# Side-chain swaps in a nanobody against a DUF5615 domain protein

The target, a DUF5615 domain-containing protein from Rhizobium rhizogenes: MKLLVDECLSPQLAQRARDAGFGESSHVTWMNKAGWKDWELKGFILEGDWTFVTINSVDFRGPRSNPGSSGEYAGVDLHAGLICFNAPDGIRRDAQLEMLDAAIQIIEEHGGEIINMLIEVTLEDDGIEAQIFSLPPQELD

The starting nanobody: DVQLQASGGGSVQAGGSLRLSCVASQNVNDAYVLGWYRQVPGSQRERVALIRGTRTKLAGSVEGRFTISRDNAKNSIYLQMNNLKPEDSAVYYCRAAEPKVYWGQGTQVTVSS

Folding the sequences together gives this model.
């Protein structure tokens, strides 16, 4: 498994992921994809089998109340996972590392892969919460 | 719970072919992520191929040589392995997830030079 970190997040997250055992992890700027539109980046993400890390959650996941109803992952049948950082009051670099560590812990609990899963990592005043969901959602069960 | 029965392993010379089969104990619909993984002793289990609905993904090391397919009427998934190499020798496991993960027992593939 390999993480691709979105351009608005710190490149230190990519190095942190490598140090945690995801040695092929990278950052959008390291792949010469800076400034790419979301639909272009989505094509690169899916073709490369990347687990994508973003704070632009609505653009990729759609609305948090209904993940996958819109955004670039809508209608995507097979993917290596999406990690959404949610920080209503903004995100500092030091918090980004903690948020990534929370996501990595969930990944490890799932056997080191999050195929067709969404991890929501939320920064609150009283800490970081992380949860995992199916993407696309499994509504009948 | 879904139970998975893998079969079709065996010994073959390099350049040969094998077809692995995995039968599920109940209907696995198009929402399941189905796949094949392999493991060499002393290494972590690695992903070989995935299928969900009609969408497939192969590991780079087997792309062009292996094909994953499914037959919903038989609750089965298949791995067609062509142009086998000694490095393909491993225990092969089938996997089904939605989102709970189920594993089959392994089937040994041995490719001799």

Residues are numbered sequentially along each chain, without an antibody numbering scheme. The site lies largely on target loops, where acidic Asp49, Asp77 and Glu113 accompany hydrophobic Leu78 and Ile115, with Met117 on a nearby strand. The nanobody meets it with its three CDR loops and part of its framework.

All structures and binding outcomes here come from computation, not from experiment. Each trial alters the current lead, the best design so far, and is compared with it.

## Trial 1: Leu50Val

Leu50, in the binder's CDR2, rests against target Leu78 and Ile115. With valine there, predicted affinity is far lower, and the swap is dropped. No reliable pose emerges. Valine is shorter and branches nearer the backbone, so it may fail to reach across this hydrophobic patch.

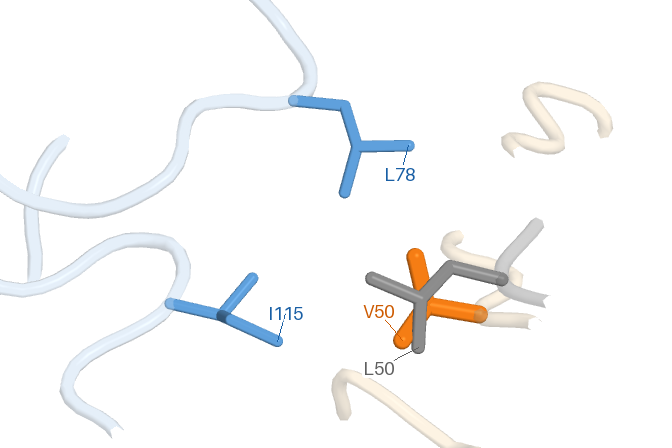
Leu50Val beside target Leu78 and Ile115, with the old side chain gray, the new one orange and target residues blue, as in all close-ups. Only one of the repeated predictions is pictured each time, with dashes for its possible hydrogen bonds; the text goes by what most predictions agree on, which may be fewer bonds.

## Trial 2: Ala31Ile

Binder Ala31, in CDR1, has no steady contact with the target. The isoleucine variant is predicted to bind far worse and is discarded. Its placement on the target is uncertain, and contacts do not explain the loss, although a branched side chain might disturb the loop.

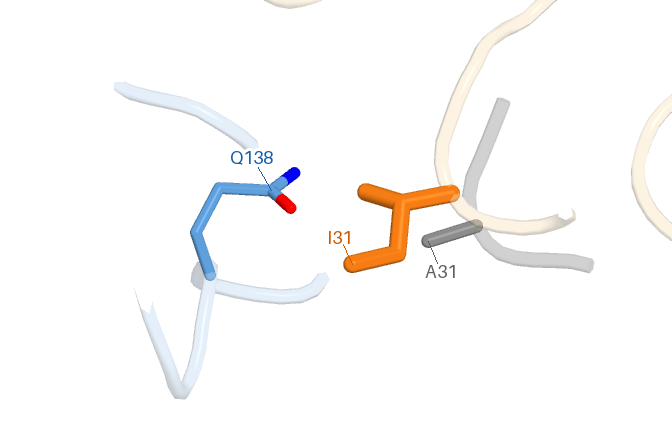
Ala31Ile near target Gln138.

## Trial 3: Arg55Trp

Tryptophan replaces CDR2 Arg55, which leans on target Leu78. The swap is predicted to be harmful, so arginine stays. Trp55 lies against target Asp77 and hydrogen-bonds to it, while binder Lys57 gains a salt bridge with Asp49. However, binder Leu50 loses Leu78, Arg47 loses Ile115, and Arg52 loses its bond to the Asp77 backbone. The bulky ring may displace its neighbours.

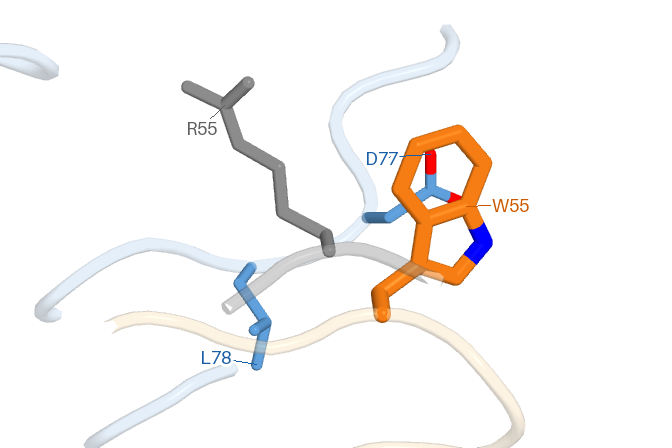
Arg55Trp with target Asp77 and Leu78.

## Trial 4: Arg52Ile

Arg52, in CDR2, forms a salt bridge with target Asp77, hydrogen-bonds to its backbone and touches Pro136. Predicted affinity is much lower with isoleucine, which is rejected. The complex has no dependable pose, plausibly because a hydrocarbon side chain can supply neither polar interaction.

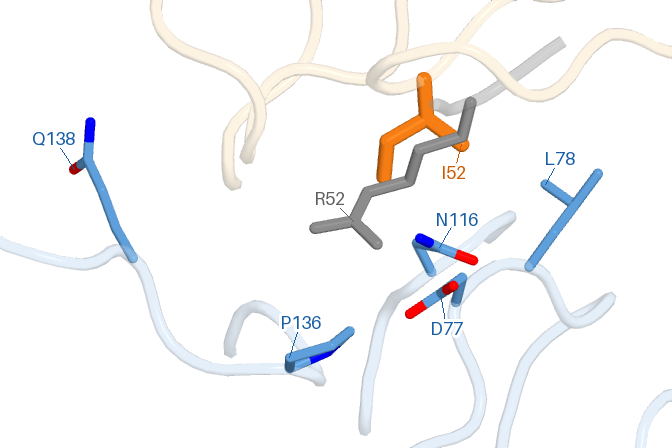
Arg52Ile among target Asp77, Leu78, Asn116, Pro136 and Gln138.

## Trial 5: Leu50Tyr and Arg95Gln

Binder Leu50 covers target Leu78 and Ile115, while Arg95, in CDR3, only grazes Ile115. With tyrosine and glutamine in their places, the design is predicted to bind more weakly, and neither is kept. Tyr50 retains both hydrophobic partners and hydrogen-bonds to target Asp49, and Gln95 brushes Glu113. Other hydrogen bonds appear, but binder Tyr37 loses its bond to Glu113, Arg47 leaves Ile115, and Arg52 leaves Pro136. Neither swap can be blamed individually.

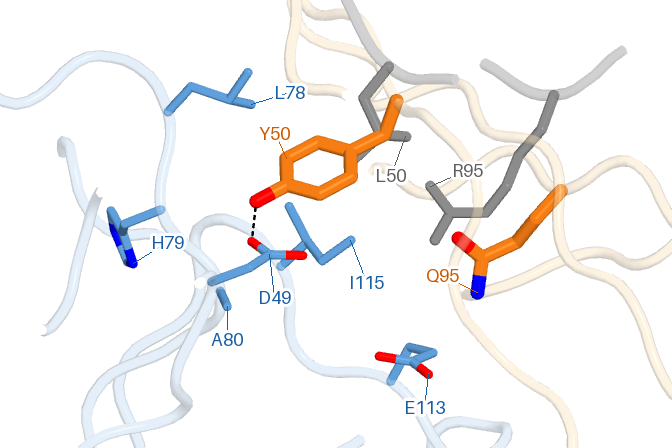
Leu50Tyr and Arg95Gln with target Asp49, Leu78, His79, Ala80, Glu113 and Ile115.

## Trial 6: Arg55Lys

Binder Arg55, against target Leu78, now becomes lysine. Predicted affinity is higher, and this design becomes the current lead. Lys55 touches the same leucine, so the contacts offer no clear explanation. A slimmer side chain that remains positive may fit more easily near target Asp77.

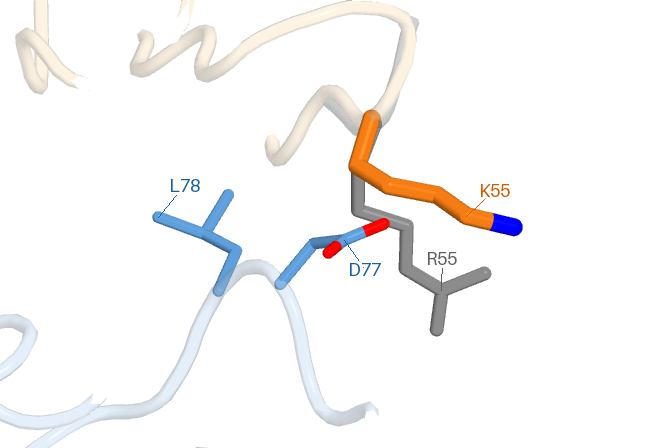
Arg55Lys with target Asp77 and Leu78.

## Trial 7: Pro99Leu

Pro99, in CDR3, sits against target Met117. The leucine variant is predicted to bind worse and is set aside. Leu99 keeps that contact and adds a hydrogen bond from its backbone to target His110. Losing proline's rigidity may cost more than this bond returns in the present pose.

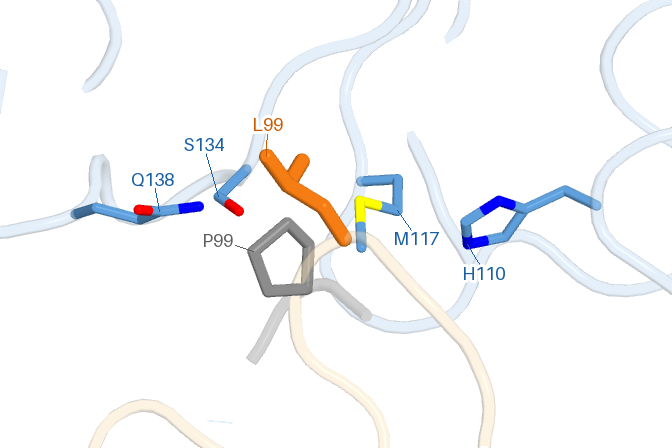
Pro99Leu with target His110, Met117, Ser134 and Gln138.

## Trial 8: Glu98Tyr

Tyrosine takes the place of CDR3 Glu98, which contacts target Gln138. The swap is predicted to be harmless but brings no clear gain, so the current lead stands. Tyr98 meets the same glutamine, suggesting that this contact does not depend on charge.

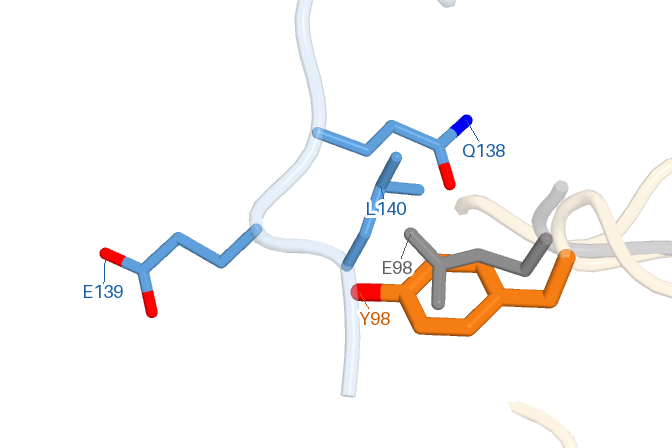
Glu98Tyr with target Gln138, Glu139 and Leu140.

## Trial 9: Tyr32Trp and Arg95Leu

Binder Tyr32, in CDR1, has no consistent target partner, and Arg95 lightly touches target Ile115. With tryptophan and leucine, the nanobody is predicted to bind more tightly, and both swaps are carried forward.

The new side chains make little direct contact, but the pose shifts. Framework Tyr37 now rests on target Ile115, and framework Gln44 reaches Phe22 and the backbone of Met1. Binder Tyr37 and Arg47 give up their polar links to Glu113, and Arg52 its bond to the Asp77 backbone. The gain probably reflects this reseating and cannot be assigned to either swap alone.

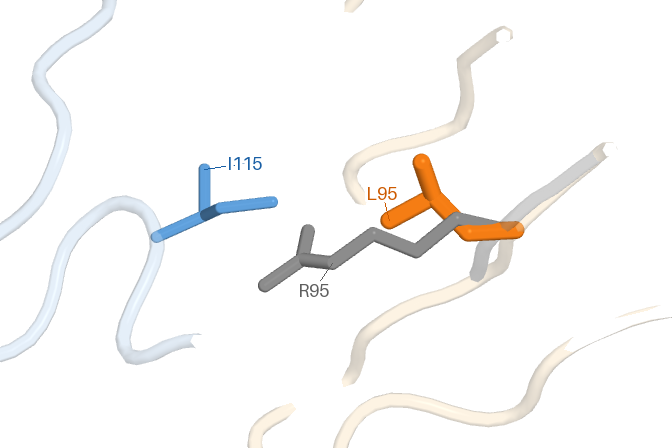
Arg95Leu near target Ile115, with the earlier binder superposed on the new pose.

## Trial 10: Ala31Gln and Lys57Ser

Binder Ala31 now skims target Gln138, while CDR2 Lys57 touches Leu78 and hydrogen-bonds to the backbone of Leu46. Glutamine and serine leave predicted affinity about the same and are not adopted. Gln31 lightly meets target Gln138, Glu139 and Asp141. Ser57 keeps only Leu78, which binder Arg52 also reaches. The lysine's hydrogen bond seems dispensable, unless the two swaps offset each other.

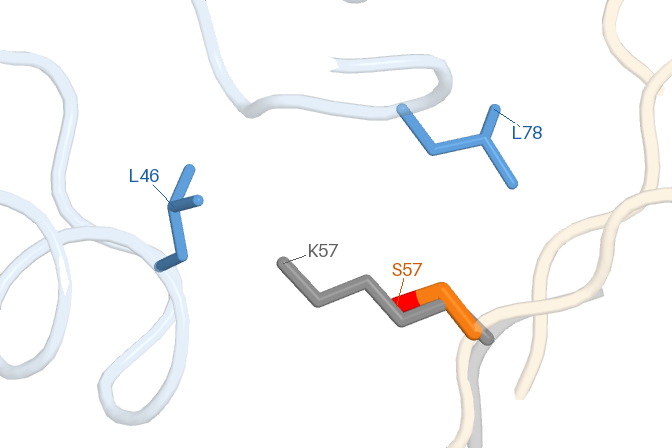
Lys57Ser with target Leu46 and Leu78.

## Trial 11: Lys57Glu

This swap reverses the charge of binder Lys57, which contacts target Leu46 and Leu78. Predicted affinity is lower, and lysine is retained. Glu57 keeps Leu78 but loses the bond to Leu46. Because the serine design lost that bond without a net penalty, repulsion from nearby target Asp49 is the likelier cause.

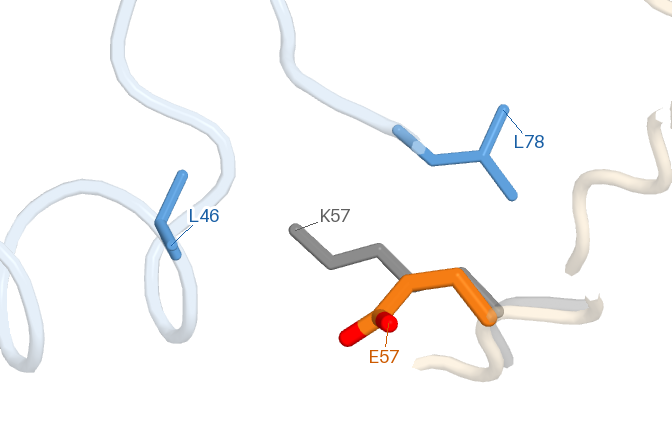
Lys57Glu with target Leu46 and Leu78.

## Trial 12: Pro99Leu

Binder Pro99, still against target Met117, is again exchanged for leucine. This time the swap is predicted to be helpful, and it joins the current lead. Leu99 lies along target strand residues Phe133 and Ser134, and binder Arg52 gains contact with Leu78. The pose shift in trial 9 has probably brought the strand within reach, showing how a swap's value can depend on the surrounding design.

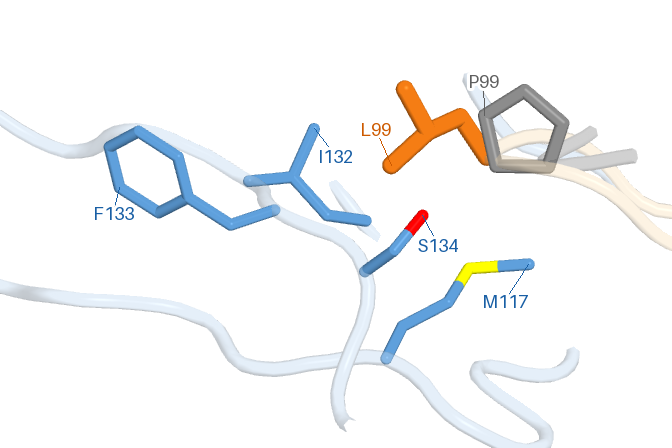
Pro99Leu with target Met117, Ile132, Phe133 and Ser134.

## Trial 13: Lys57Tyr

In the current lead, binder Lys57 forms a salt bridge with target Asp49 in addition to its Leu46 and Leu78 contacts. With tyrosine, the design is predicted to bind worse and is dropped. Tyr57 touches and hydrogen-bonds to Asp49 but loses both leucines, while binder Gln44 switches a backbone partner from target Glu24 to Gly21. A rigid, neutral ring appears to suit this spot less well than a flexible cation.

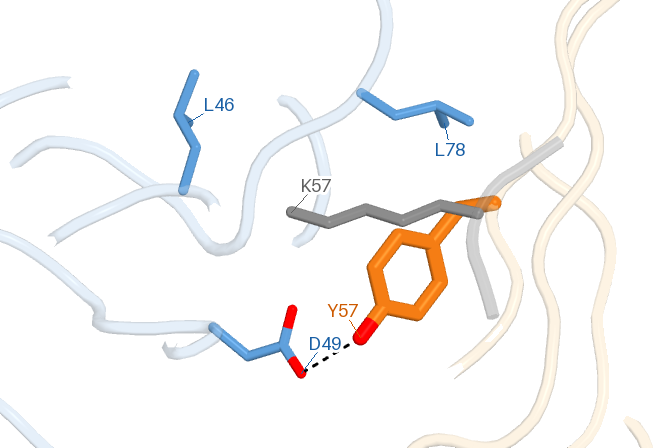
Lys57Tyr with target Leu46, Asp49 and Leu78.

## Trial 14: Leu99Phe

Binder Leu99, against target Phe133 and Ser134, becomes phenylalanine. The variant is predicted to bind more weakly, so leucine remains. Phe99 makes only glancing contact with target His110, Met117 and Ser134, suggesting that its ring cannot settle against the strand.

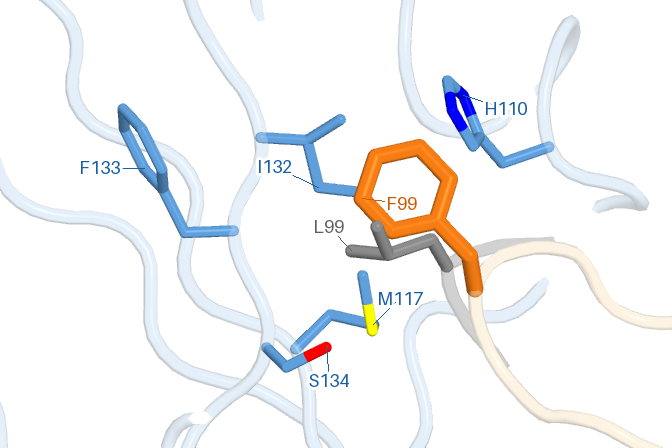
Leu99Phe with target His110, Met117, Ile132, Phe133 and Ser134.

## Trial 15: Leu99Met

Methionine is tried in place of binder Leu99, beside target Phe133 and Ser134. Predicted affinity is essentially unchanged, and the current lead is kept. Met99 holds both contacts and extends to target Ile132. Its flexible chain apparently follows the surface about as well as leucine does.

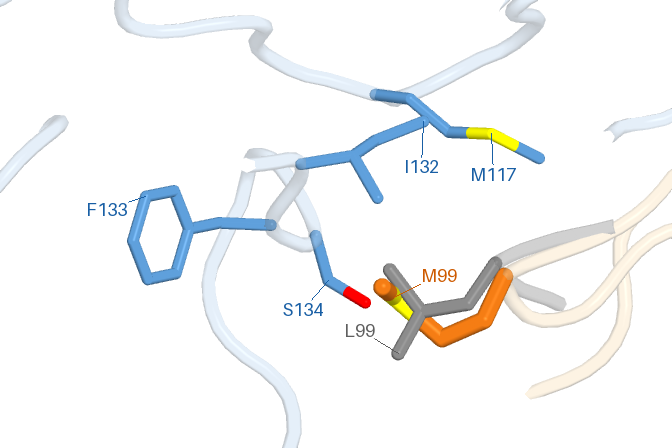
Leu99Met with target Met117, Ile132, Phe133 and Ser134.

## Trial 16: Ala31Tyr and Arg52Ala

Binder Ala31 grazes target Gln138, while Arg52 touches Leu78 and again holds Asp77 by both salt bridge and backbone hydrogen bond. The tyrosine and alanine pair is predicted to be very harmful and is rejected. Tyr31 lies against target Gln138 and Glu139, but Ala52 retains only Leu78. Given trial 4, losing Asp77 is the likely cause, though the tyrosine may contribute.

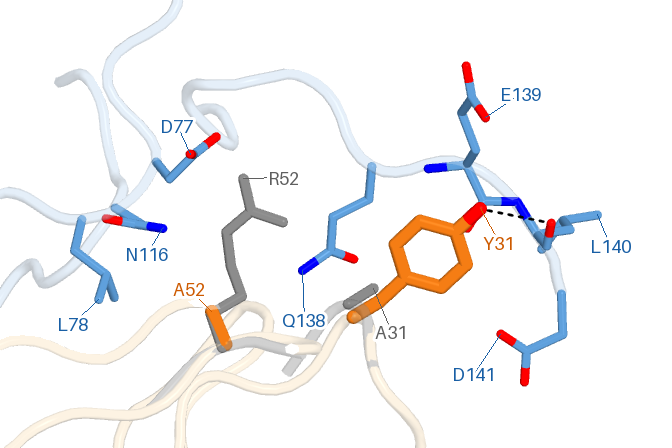
Arg52Ala and Ala31Tyr with target Asp77, Leu78, Asn116, Gln138, Glu139, Leu140 and Asp141.

## Trial 17: Leu99Arg

Arginine replaces binder Leu99, the partner of target Phe133 and Ser134. The design is predicted to bind about equally well, and the current lead is unchanged. Arg99 leaves the strand for target Asp141, where a contact with the acidic chain end may make up the loss.

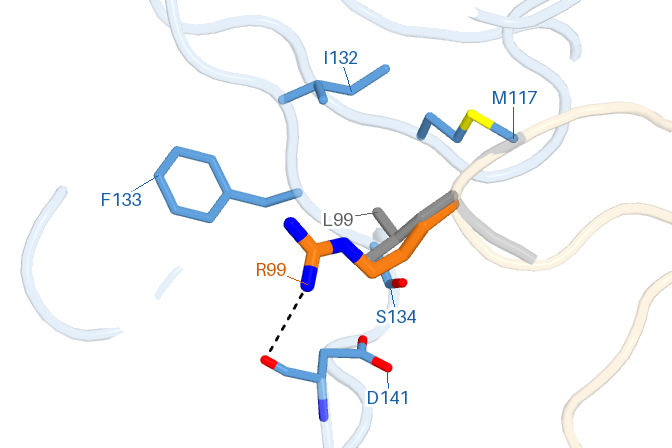
Leu99Arg with target Met117, Ile132, Phe133, Ser134 and Asp141.

## Trial 18: Arg52Gly

Glycine removes the side chain of binder Arg52, which engages target Asp77 and Leu78. Predicted affinity is far lower, and the swap is discarded. Gly52 scarcely meets Leu78 and loses Asp77. Binder Leu99 also leaves Phe133 and Ser134, although Gln44 gains contact with Glu24. The arginine thus seems to steady the wider interface.

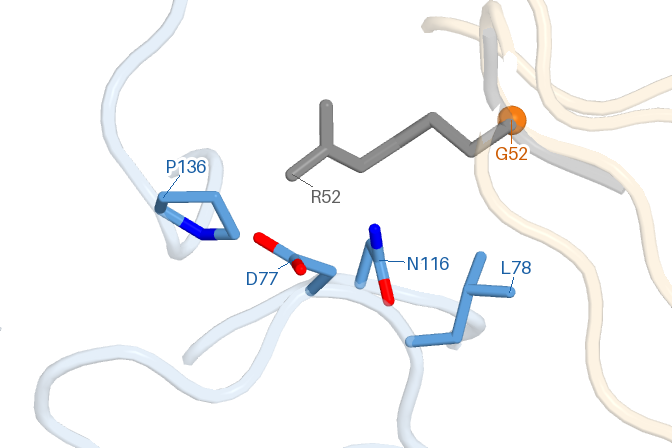
Arg52Gly with target Asp77, Leu78, Asn116 and Pro136.

## The final design

The best design overall comes from trial 12: DVQLQASGGGSVQAGGSLRLSCVASQNVNDAWVLGWYRQVPGSQRERVALIRGTKTKLAGSVEGRFTISRDNAKNSIYLQMNNLKPEDSAVYYCLAAELKVYWGQGTQVTVSS

It carries Tyr32Trp, Arg55Lys, Arg95Leu and Pro99Leu. Its interface is modelled with confidence, and it is predicted to bind far better than the starting nanobody.

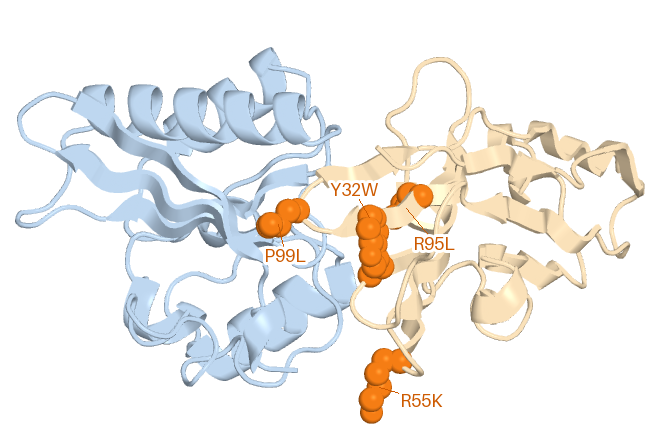
The whole final complex, with the target pale blue, the binder pale orange and side chains that differ from the start as orange spheres.

## What this target wants from a binder

The predictions favor positive side chains facing the target's aspartates, above all binder Arg52 at Asp77, since every design lacking it fares far worse. Lysine is preferred at binder position 55, and Arg47 and Lys57 pair with target Asp49.

They also favor moderately sized hydrophobic side chains over target Leu78 and Ile115. Binder Leu50 and Val33 cover both, with Tyr37 and Leu95 adding contact at Ile115, although Leu95 is supported only together with Trp32. In the final pose, binder position 99 suits leucine or methionine against the target strand, or arginine turned toward Asp141. At the margins, binder Gln44, Val101 and Trp103 supply hydrogen bonds to target main-chain atoms, though these positions are untested.

The predictions argue against replacing binder Arg52, shortening Leu50 to valine, and placing isoleucine at 31, glutamate at 57 or aromatic rings at 55, 57 or 99. A new hydrogen bond is not enough in itself, as several designs gain one and still have lower predicted affinity.